Client: What are we starting with, and how does it sit?

Consultant: The target is a nucleotidyltransferase family protein from Anaerolineales: MTILRTVRRCDPPDWLVGAGLIRNLVWDHLHGYSQPTPPRDIDVAFFDPADLSPERDAAVTAELTAVLPDVAWEATNQAAVHLWYAEKFGKTVPPLTSTIEAIATWPETATCTAVRLLSDDSLHIVAPFGLEDLFQMVLRRNPARVTQAQFHKRLQDKQIRQKWPLVQVIDG

The starting design is a 71-residue minibinder: MKKLSELNVYFDEDTDFDRDILRAFLRAALKLIEESPSLNSEKKERLAEVVYRKYKEYEEAYRKERRRKRR

The two are predicted to dock like this:
């Protein structure tokens, strides 16, 4: 909880923590692994439409690092994604309206998971596609923004089949 | 966004990040499996048994570690 308390203390607008780290933790556990599978970056998604600059991401990452320096923080303003998505992925996308909406566009349905630590110390869990694919070990393409070619490139680049051999791949 | 896609989980005690996340998602998975209309009852029971067993294993390991630290 120190990690999530650090993010709550910094309070980036509409923040959520999640994506690949959560999926990897669950799949490591379901495979019976005793050591966590890298990468171990903490992805902090936030939504600040008032400042779409790359410096906003760096400022949030620096603030988190100043509070808890031993964590590999990666903060990303989801309000700015449409400004760089086409250059990186070859497809123009509309602006997002919230961090939850951003999570629903992430590449695989099992990856579309995130948490927020609330003021009462409860964990708010977000899973737009549910948790079935995550716990059934299904890697399913989310067609919202990801093509079949991009999906297969990510599968290879992240070495999913090698890291988690029990995972079933569904190309959608 | 549906209410079933958002859940709150409370913990009495803090542990490390990995354990807290795993405990939260295991509890959430059990709740969603029981409430899901898309699974037939036989498939719900099989999936719930696997998830519940993993939850129990994780809770026992956590308890043993807590007792060892308190000694």
């Amino acid at each position: 909880m120190t990690i999530l308390r650090t993010v709550r203390r910094c309070d980036p607008p509409d923040w959520l923590v999640g994506a690949g780290l959560i999926r990897n933790l669950v799949w490591d556990h379901l495979h019976g692994y005793s050591q966590p599978t890298p990468p171990r970056d903490i992805d902090v998604a936030f939504f600040d439409p008032a400042d779409l600059s790359p410096e906003r991401d760096a400022a949030v990452t620096a603030e988190l690092t100043a509070v808890l320096p031993d964590v590999a923080w990666e903060a990303t303003n989801q309000a700015a994604v449409h400004l760089w998505y086409a250059e990186k992925f070859g497809k123009t996308v509309p602006p997002l309206t919230s961090t939850i909406e951003a999570i629903a566009t992430w590449p695989e349905t099992a990856t579309c998971t995130a948490v927020r630590l609330l003021s009462d110390d409860s964990l708010h869990i977000v899973a737009p596609f549910g948790l079935e694919d995550l716990f059934q070990m299904v890697l399913r393409r989310n067609p919202a923004r990801v093509t079949q070619a991009q999906f297969h490139k990510r599968l290879q680049d992240k070495q999913i089949r090698q890291k988690w051999p029990l995972v079933q791949v569904i190309d959608g | 966004m549906k209410k079933l896609s958002e859940l709150n989980v409370y913990f009495d005690e803090d542990t490390d990040f990995d354990r807290d996340i795993l405990r939260a998602f295991l509890r959430a998975a059990l709740k969603l499996i029981e409430e899901s209309p898309s699974l037939n009852s036989e498939k719900k029971e099989r999936l719930a048994e696997v998830v519940y067993r993993k939850y129990k294993e994780y809770e026992e390991a956590y308890r043993k570690e807590r007792r060892r630290k308190r000694r």

All structures and binding changes here are computed, and none is confirmed by measurement. The binder's opening loop makes backbone hydrogen bonds with target Leu123, Ile125 and Ala127. Its first helix lays Phe17, Ile21, Leu22 and Phe25 on a largely hydrophobic surface, while its second reaches target His29 and Phe135.

Client: For the first trial, rate isoleucine in place of the binder's Leu7, with alanine in place of both Phe17 and Asp18.

Consultant: Harmful to predicted binding, most likely. Binder Phe17 packs against target Ile3, Leu4, Leu21 and Ile42, and Asp18 forms a salt bridge with target Arg40. Alanines probably supply neither, though the variant has no reliable pose and no single mutation can be blamed.

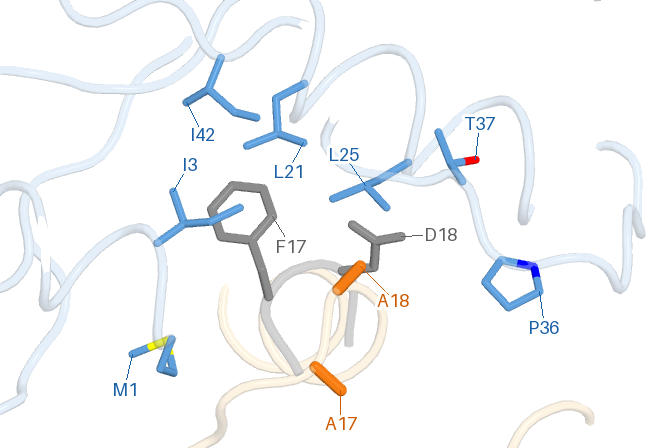
Alanines at binder positions 17 and 18 near target Ile3, Leu25 and Ile42, with old side chains gray, new ones orange and target residues blue. Only one of the repeated predictions is pictured each time, with dashes for its possible hydrogen bonds; only those that persist from model to model count as bonds in the text.

Client: Are aspartate in place of Asn8, proline in place of Asp16 and valine in place of Ile21 tolerated?

Consultant: No, predicted affinity is lost. Binder Asn8 hydrogen-bonds to target His124, and Ile21 rests on target Ile22, Leu25 and Val115. Valine may fill that space less well, but the new placement is uncertain.

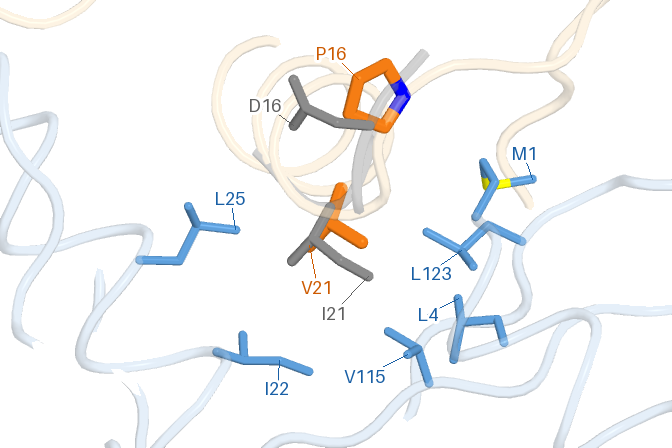
Valine at binder position 21 and proline at 16, with target Met1, Ile22, Leu25 and Val115.

Client: If we put tryptophan in place of Ala24, do we lose affinity?

Consultant: Yes, computed affinity falls. Binder Ala24 just grazes target Leu123 and Ile125. With no trustworthy pose for the variant, I can only infer that the large ring lacks room.

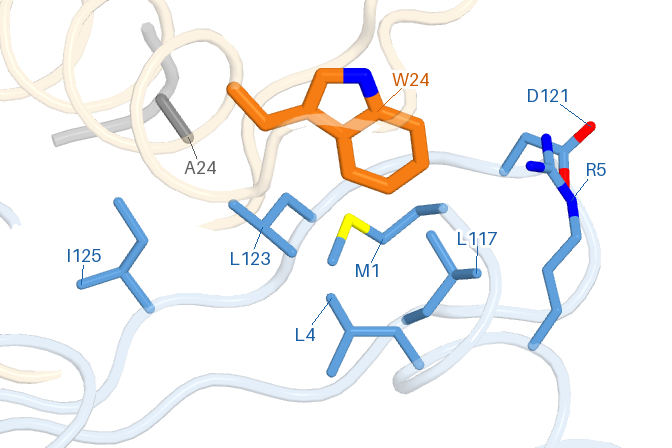
Tryptophan at binder position 24 near target Leu123 and Ile125.

Client: True or false: alanine in place of Asp16 costs some binding.

Consultant: True, as predicted, and the pose becomes uncertain. Binder Asp16 only brushes target Met1, so the contacts don't explain it.

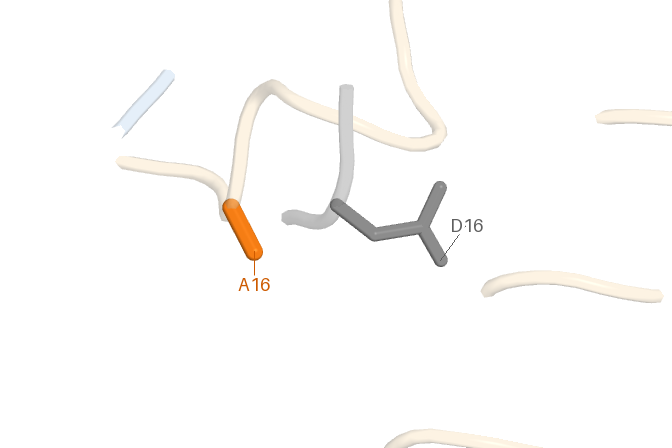
Alanine at binder position 16, laid onto the earlier pose, with no target residue close enough to draw.

Client: Rate glutamate in place of Phe25.

Consultant: Most likely harmful to modelled binding, with no dependable pose. Binder Phe25 sits among target Ile22, Val115, Ile125, Leu131, Leu134 and Phe135. Burying a charge in that hydrophobic pocket is presumably costly.

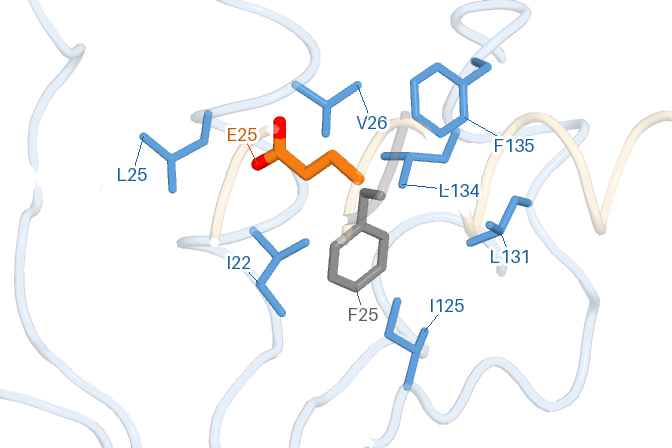
Glutamate at binder position 25, laid onto the earlier pose, with target Ile22, Ile125, Leu134 and Phe135.

Client: Is glutamate in place of Phe17 tolerated?

Consultant: Yes, and predicted affinity even improves. The ring's hydrophobic packing gives way to hydrogen bonds with the backbone of target Met1, Thr2 and Ile3. A carboxylate suits the exposed amides at a helix's start, which may help here. The pose also shifts: binder Phe25 gains target Val26, while the opening loop loses its bonds to target Ile125 and Ala127. This becomes the running best.

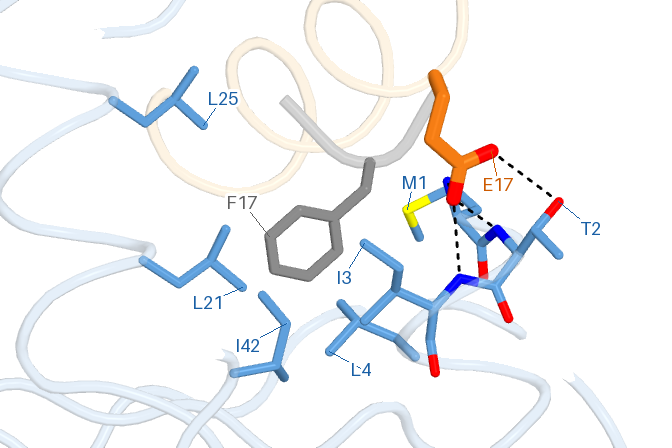
Glutamate at binder position 17 with target Met1, Thr2 and Ile3.

Client: With serine in place of the binder's own Met1, do we lose affinity?

Consultant: No, predicted affinity is about the same. Neither residue keeps steady contact with the target, and the running best stays.

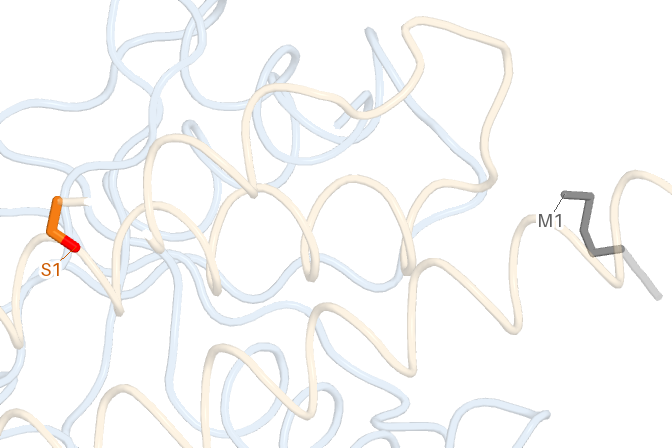
Serine at binder position 1, with the old binder laid onto the new pose and no target residue close enough to draw.

Client: True or false: phenylalanine in place of Glu17, serine in place of Leu32 and alanine in place of Lys54 together cost binding.

Consultant: False; the design gains predicted binding, and all three carry forward. Binder Lys54 packs on target His29 and Leu30, whereas Ala54 makes a backbone hydrogen bond to His29, and binder Val50 now reaches target Phe135. Perhaps the smaller side chains let the helices settle closer. Yet binder Phe17 has no steady contact, Ser32 gives up most of leucine's packing, and the salt bridge to target Arg40 disappears, so the contacts explain the gain only partly.

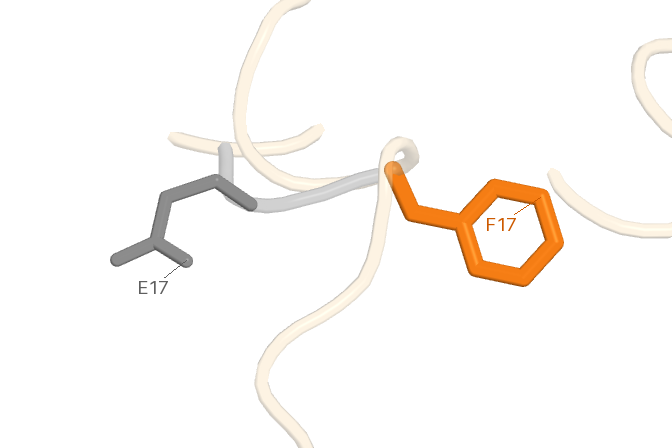
Phenylalanine at binder position 17, with the old binder laid onto the new pose and no target residue close enough to draw.

Client: Rate leucine in place of Val9, with alanine in place of both Arg19 and Asp20.

Consultant: Very harmful to predicted binding, most likely. Binder Arg19 bonds to target Met1 through its backbone, Asp20 grazes that residue, and Val9 has no steady contact. The variant cannot be placed reliably, and these modest contacts don't account for so large a loss.

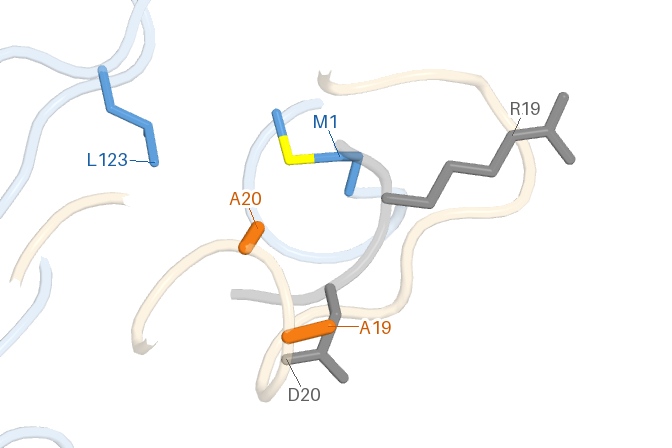
Alanines at binder positions 19 and 20 with target Met1 and Leu123.

Client: Are lysine in place of Arg19, tyrosine in place of Ile21 and glutamine in place of Glu57 tolerated?

Consultant: No, much predicted affinity is lost. Binder Tyr21 reaches further, to target Leu21, Ile22 and Val115, and Gln57 packs on target His29. However, binder positions 19 and 21 both let go of target Met1. The bulky ring may disturb the fit despite its extra contacts.

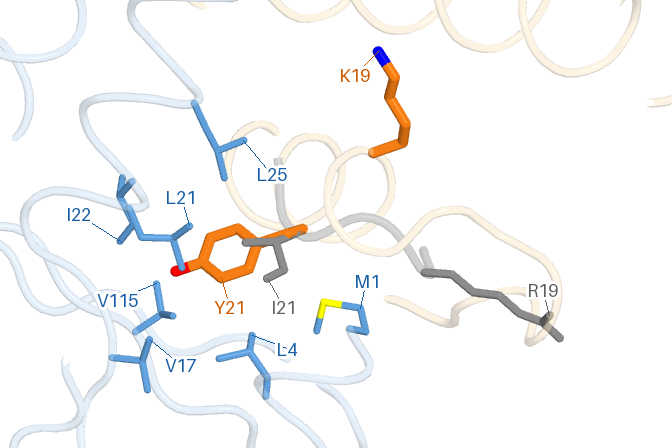
Tyrosine at binder position 21 and lysine at 19, with target Met1, Leu21, Ile22 and Val115.

Client: If we put proline in place of Leu22, leucine in place of Phe25 and leucine in place of Ile33, do we lose affinity?

Consultant: Yes, computed affinity falls sharply, and no convincing pose emerges. Binder Leu22 packs against target Leu25, Val26 and His29. Proline could distort the helix there, and leucine may underfill the pocket that binder Phe25 occupies.

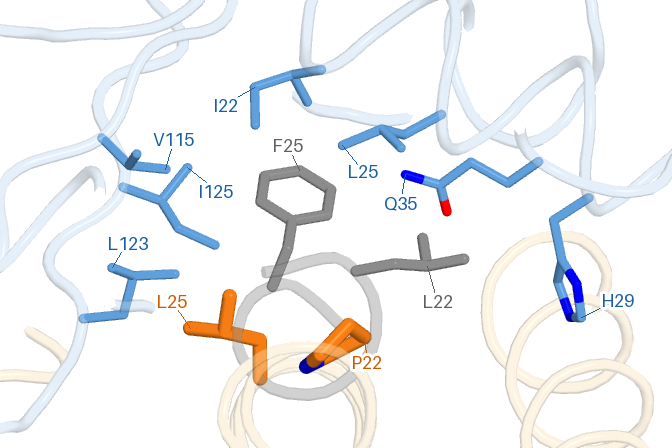
Leucine at binder position 25 and proline at 22, laid onto the earlier pose, with target Ile22, Leu25, His29 and Ile125.

Client: True or false: leucine in place of Val9, glutamate in place of Phe17 and asparagine in place of Ala24 cost binding.

Consultant: False; predicted binding improves, making this the running best. Binder Glu17 restores the hydrogen bonds to target Met1, Thr2 and Ile3, and Asp18 regains target Arg40. Binder Asn24 adds target Leu123 to its contact with Met1, while Leu9 has no steady contact. Glutamate's earlier solo gain suggests it contributes, but this trial cannot divide the credit.

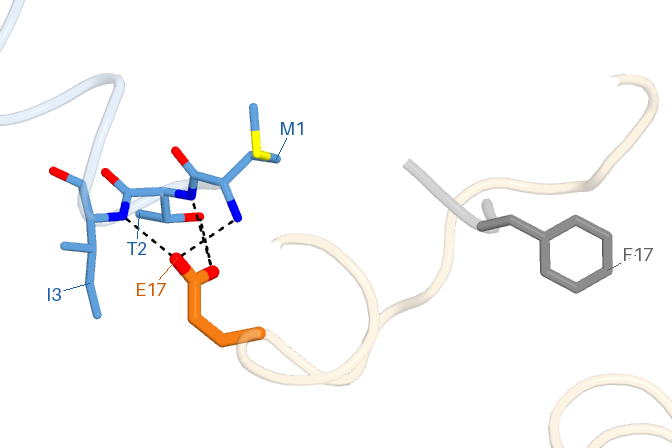
Glutamate at binder position 17 with target Met1, Thr2 and Ile3, the old binder laid onto the new pose.

Client: Rate isoleucine in place of Phe25, with methionine in place of both Leu39 and Val50.

Consultant: Most likely very harmful to modelled binding. Binder Ile25 keeps target Ile22, Ile125 and Phe135 but loses Val26, Thr113, Val115 and Leu134. Binder Met50 adds target Gln136, and Met39 stays peripheral. An underfilled pocket is a plausible cause, though not an isolated one.

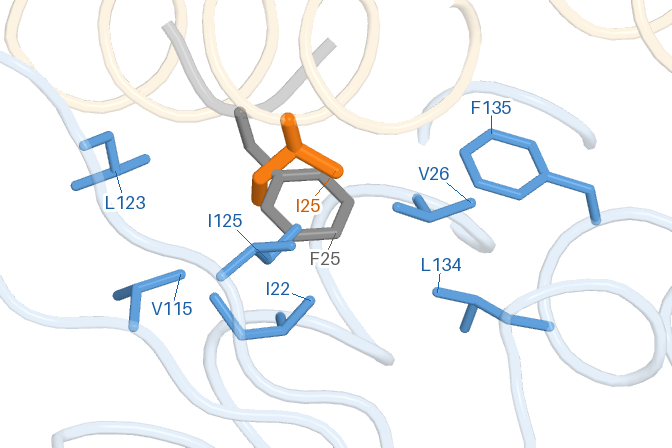
Isoleucine at binder position 25 with target Ile22, Val26, Val115, Leu134 and Phe135.

Client: Is histidine in place of Ala54 tolerated?

Consultant: No, predicted affinity drops steeply. Histidine packs on target His29 and Leu30, much as lysine does, and the backbone hydrogen bond is gone. Bulk here probably blocks a close approach.

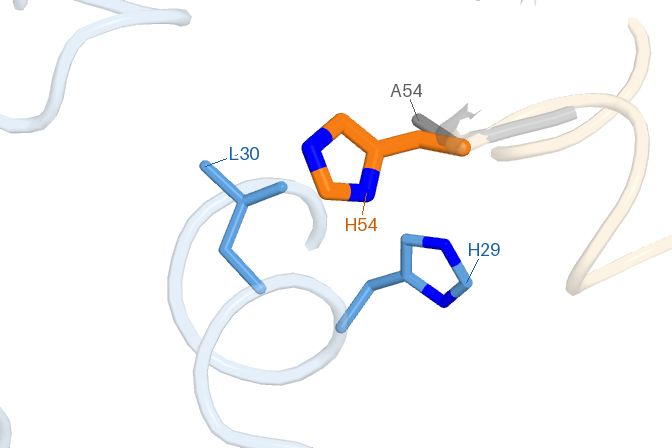
Histidine at binder position 54 with target His29 and Leu30.

Client: With phenylalanine in place of Tyr58, do we lose affinity?

Consultant: Yes, expected affinity falls. The ring, now without its hydroxyl, packs more fully on target His29, while binder Leu47 loses target Phe135. That trade may be unfavorable.

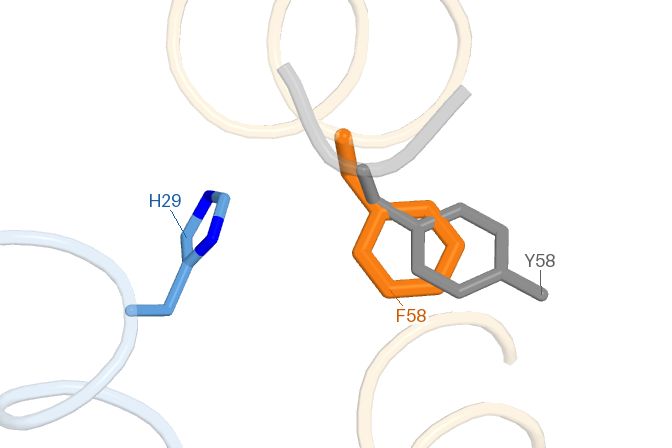
Phenylalanine at binder position 58 with target His29.

Client: True or false: proline in place of Leu4, threonine in place of Asn8 and lysine in place of Ala61 cost binding.

Consultant: True, predicted binding is lost. Binder positions 4 and 8 make no steady contact either way, and Lys61 merely skims target Tyr33 and Ser34. The pose shifts, sacrificing the salt bridge to target Arg40 and some packing on target Met1 and Leu123, which may explain the loss.

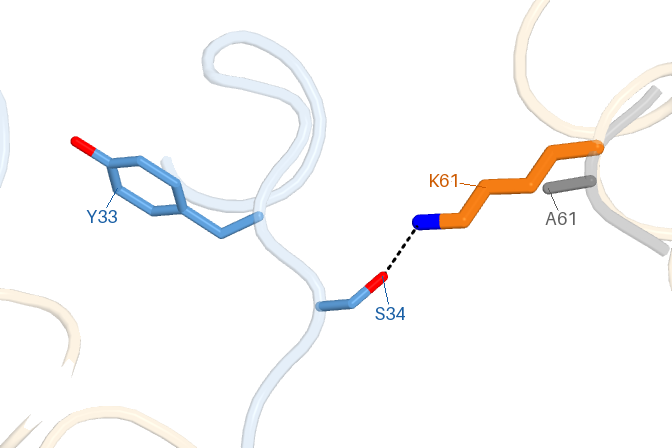
Lysine at binder position 61 with target Tyr33 and Ser34.

Client: Which design is best overall?

Consultant: The one from the twelfth trial: MKKLSELNLYFDEDTDEDRDILRNFLRAALKSIEESPSLNSEKKERLAEVVYRAYKEYEEAYRKERRRKRR

It carries Leu9, Glu17, Asn24, Ser32 and Ala54. Its predicted binding is far better than the starting design's, and its interface is modelled with confidence.

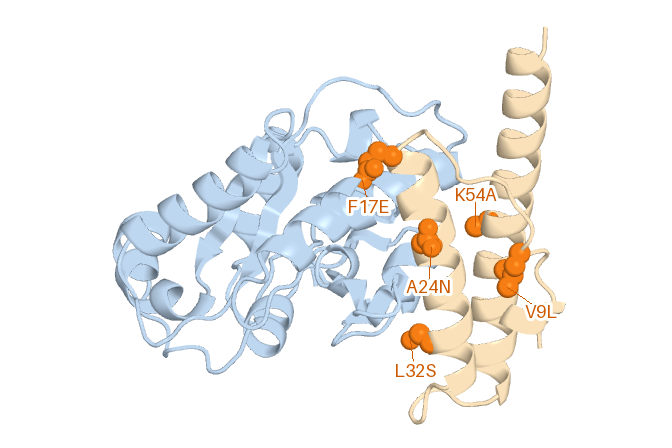
The final complex, with the target pale blue, the binder pale orange and the changed side chains as orange spheres.

Client: What does this target want from a binder?

Consultant: The predictions favor phenylalanine at binder position 25, filling the pocket lined by target Ile22, Val26, Val115, Ile125, Leu134 and Phe135. Around it they favor aliphatic side chains: binder Ile21 and Leu22 on the target helix spanning Leu25 to His29, and binder Leu26, Leu47, Val50 and Val51 on target Phe135. At the edge, they favor binder Glu17 bonding to the target's first residues, Asp18 pairing with target Arg40, and a small residue at binder position 54 beside target His29.

They disfavor charge at binder position 25, large rings at 24 or 54, and replacing Asp16 with alanine or Tyr58 with phenylalanine. Smaller hydrophobes at 25, tyrosine at 21 and proline at 22 also look risky, though each appears only alongside other mutations.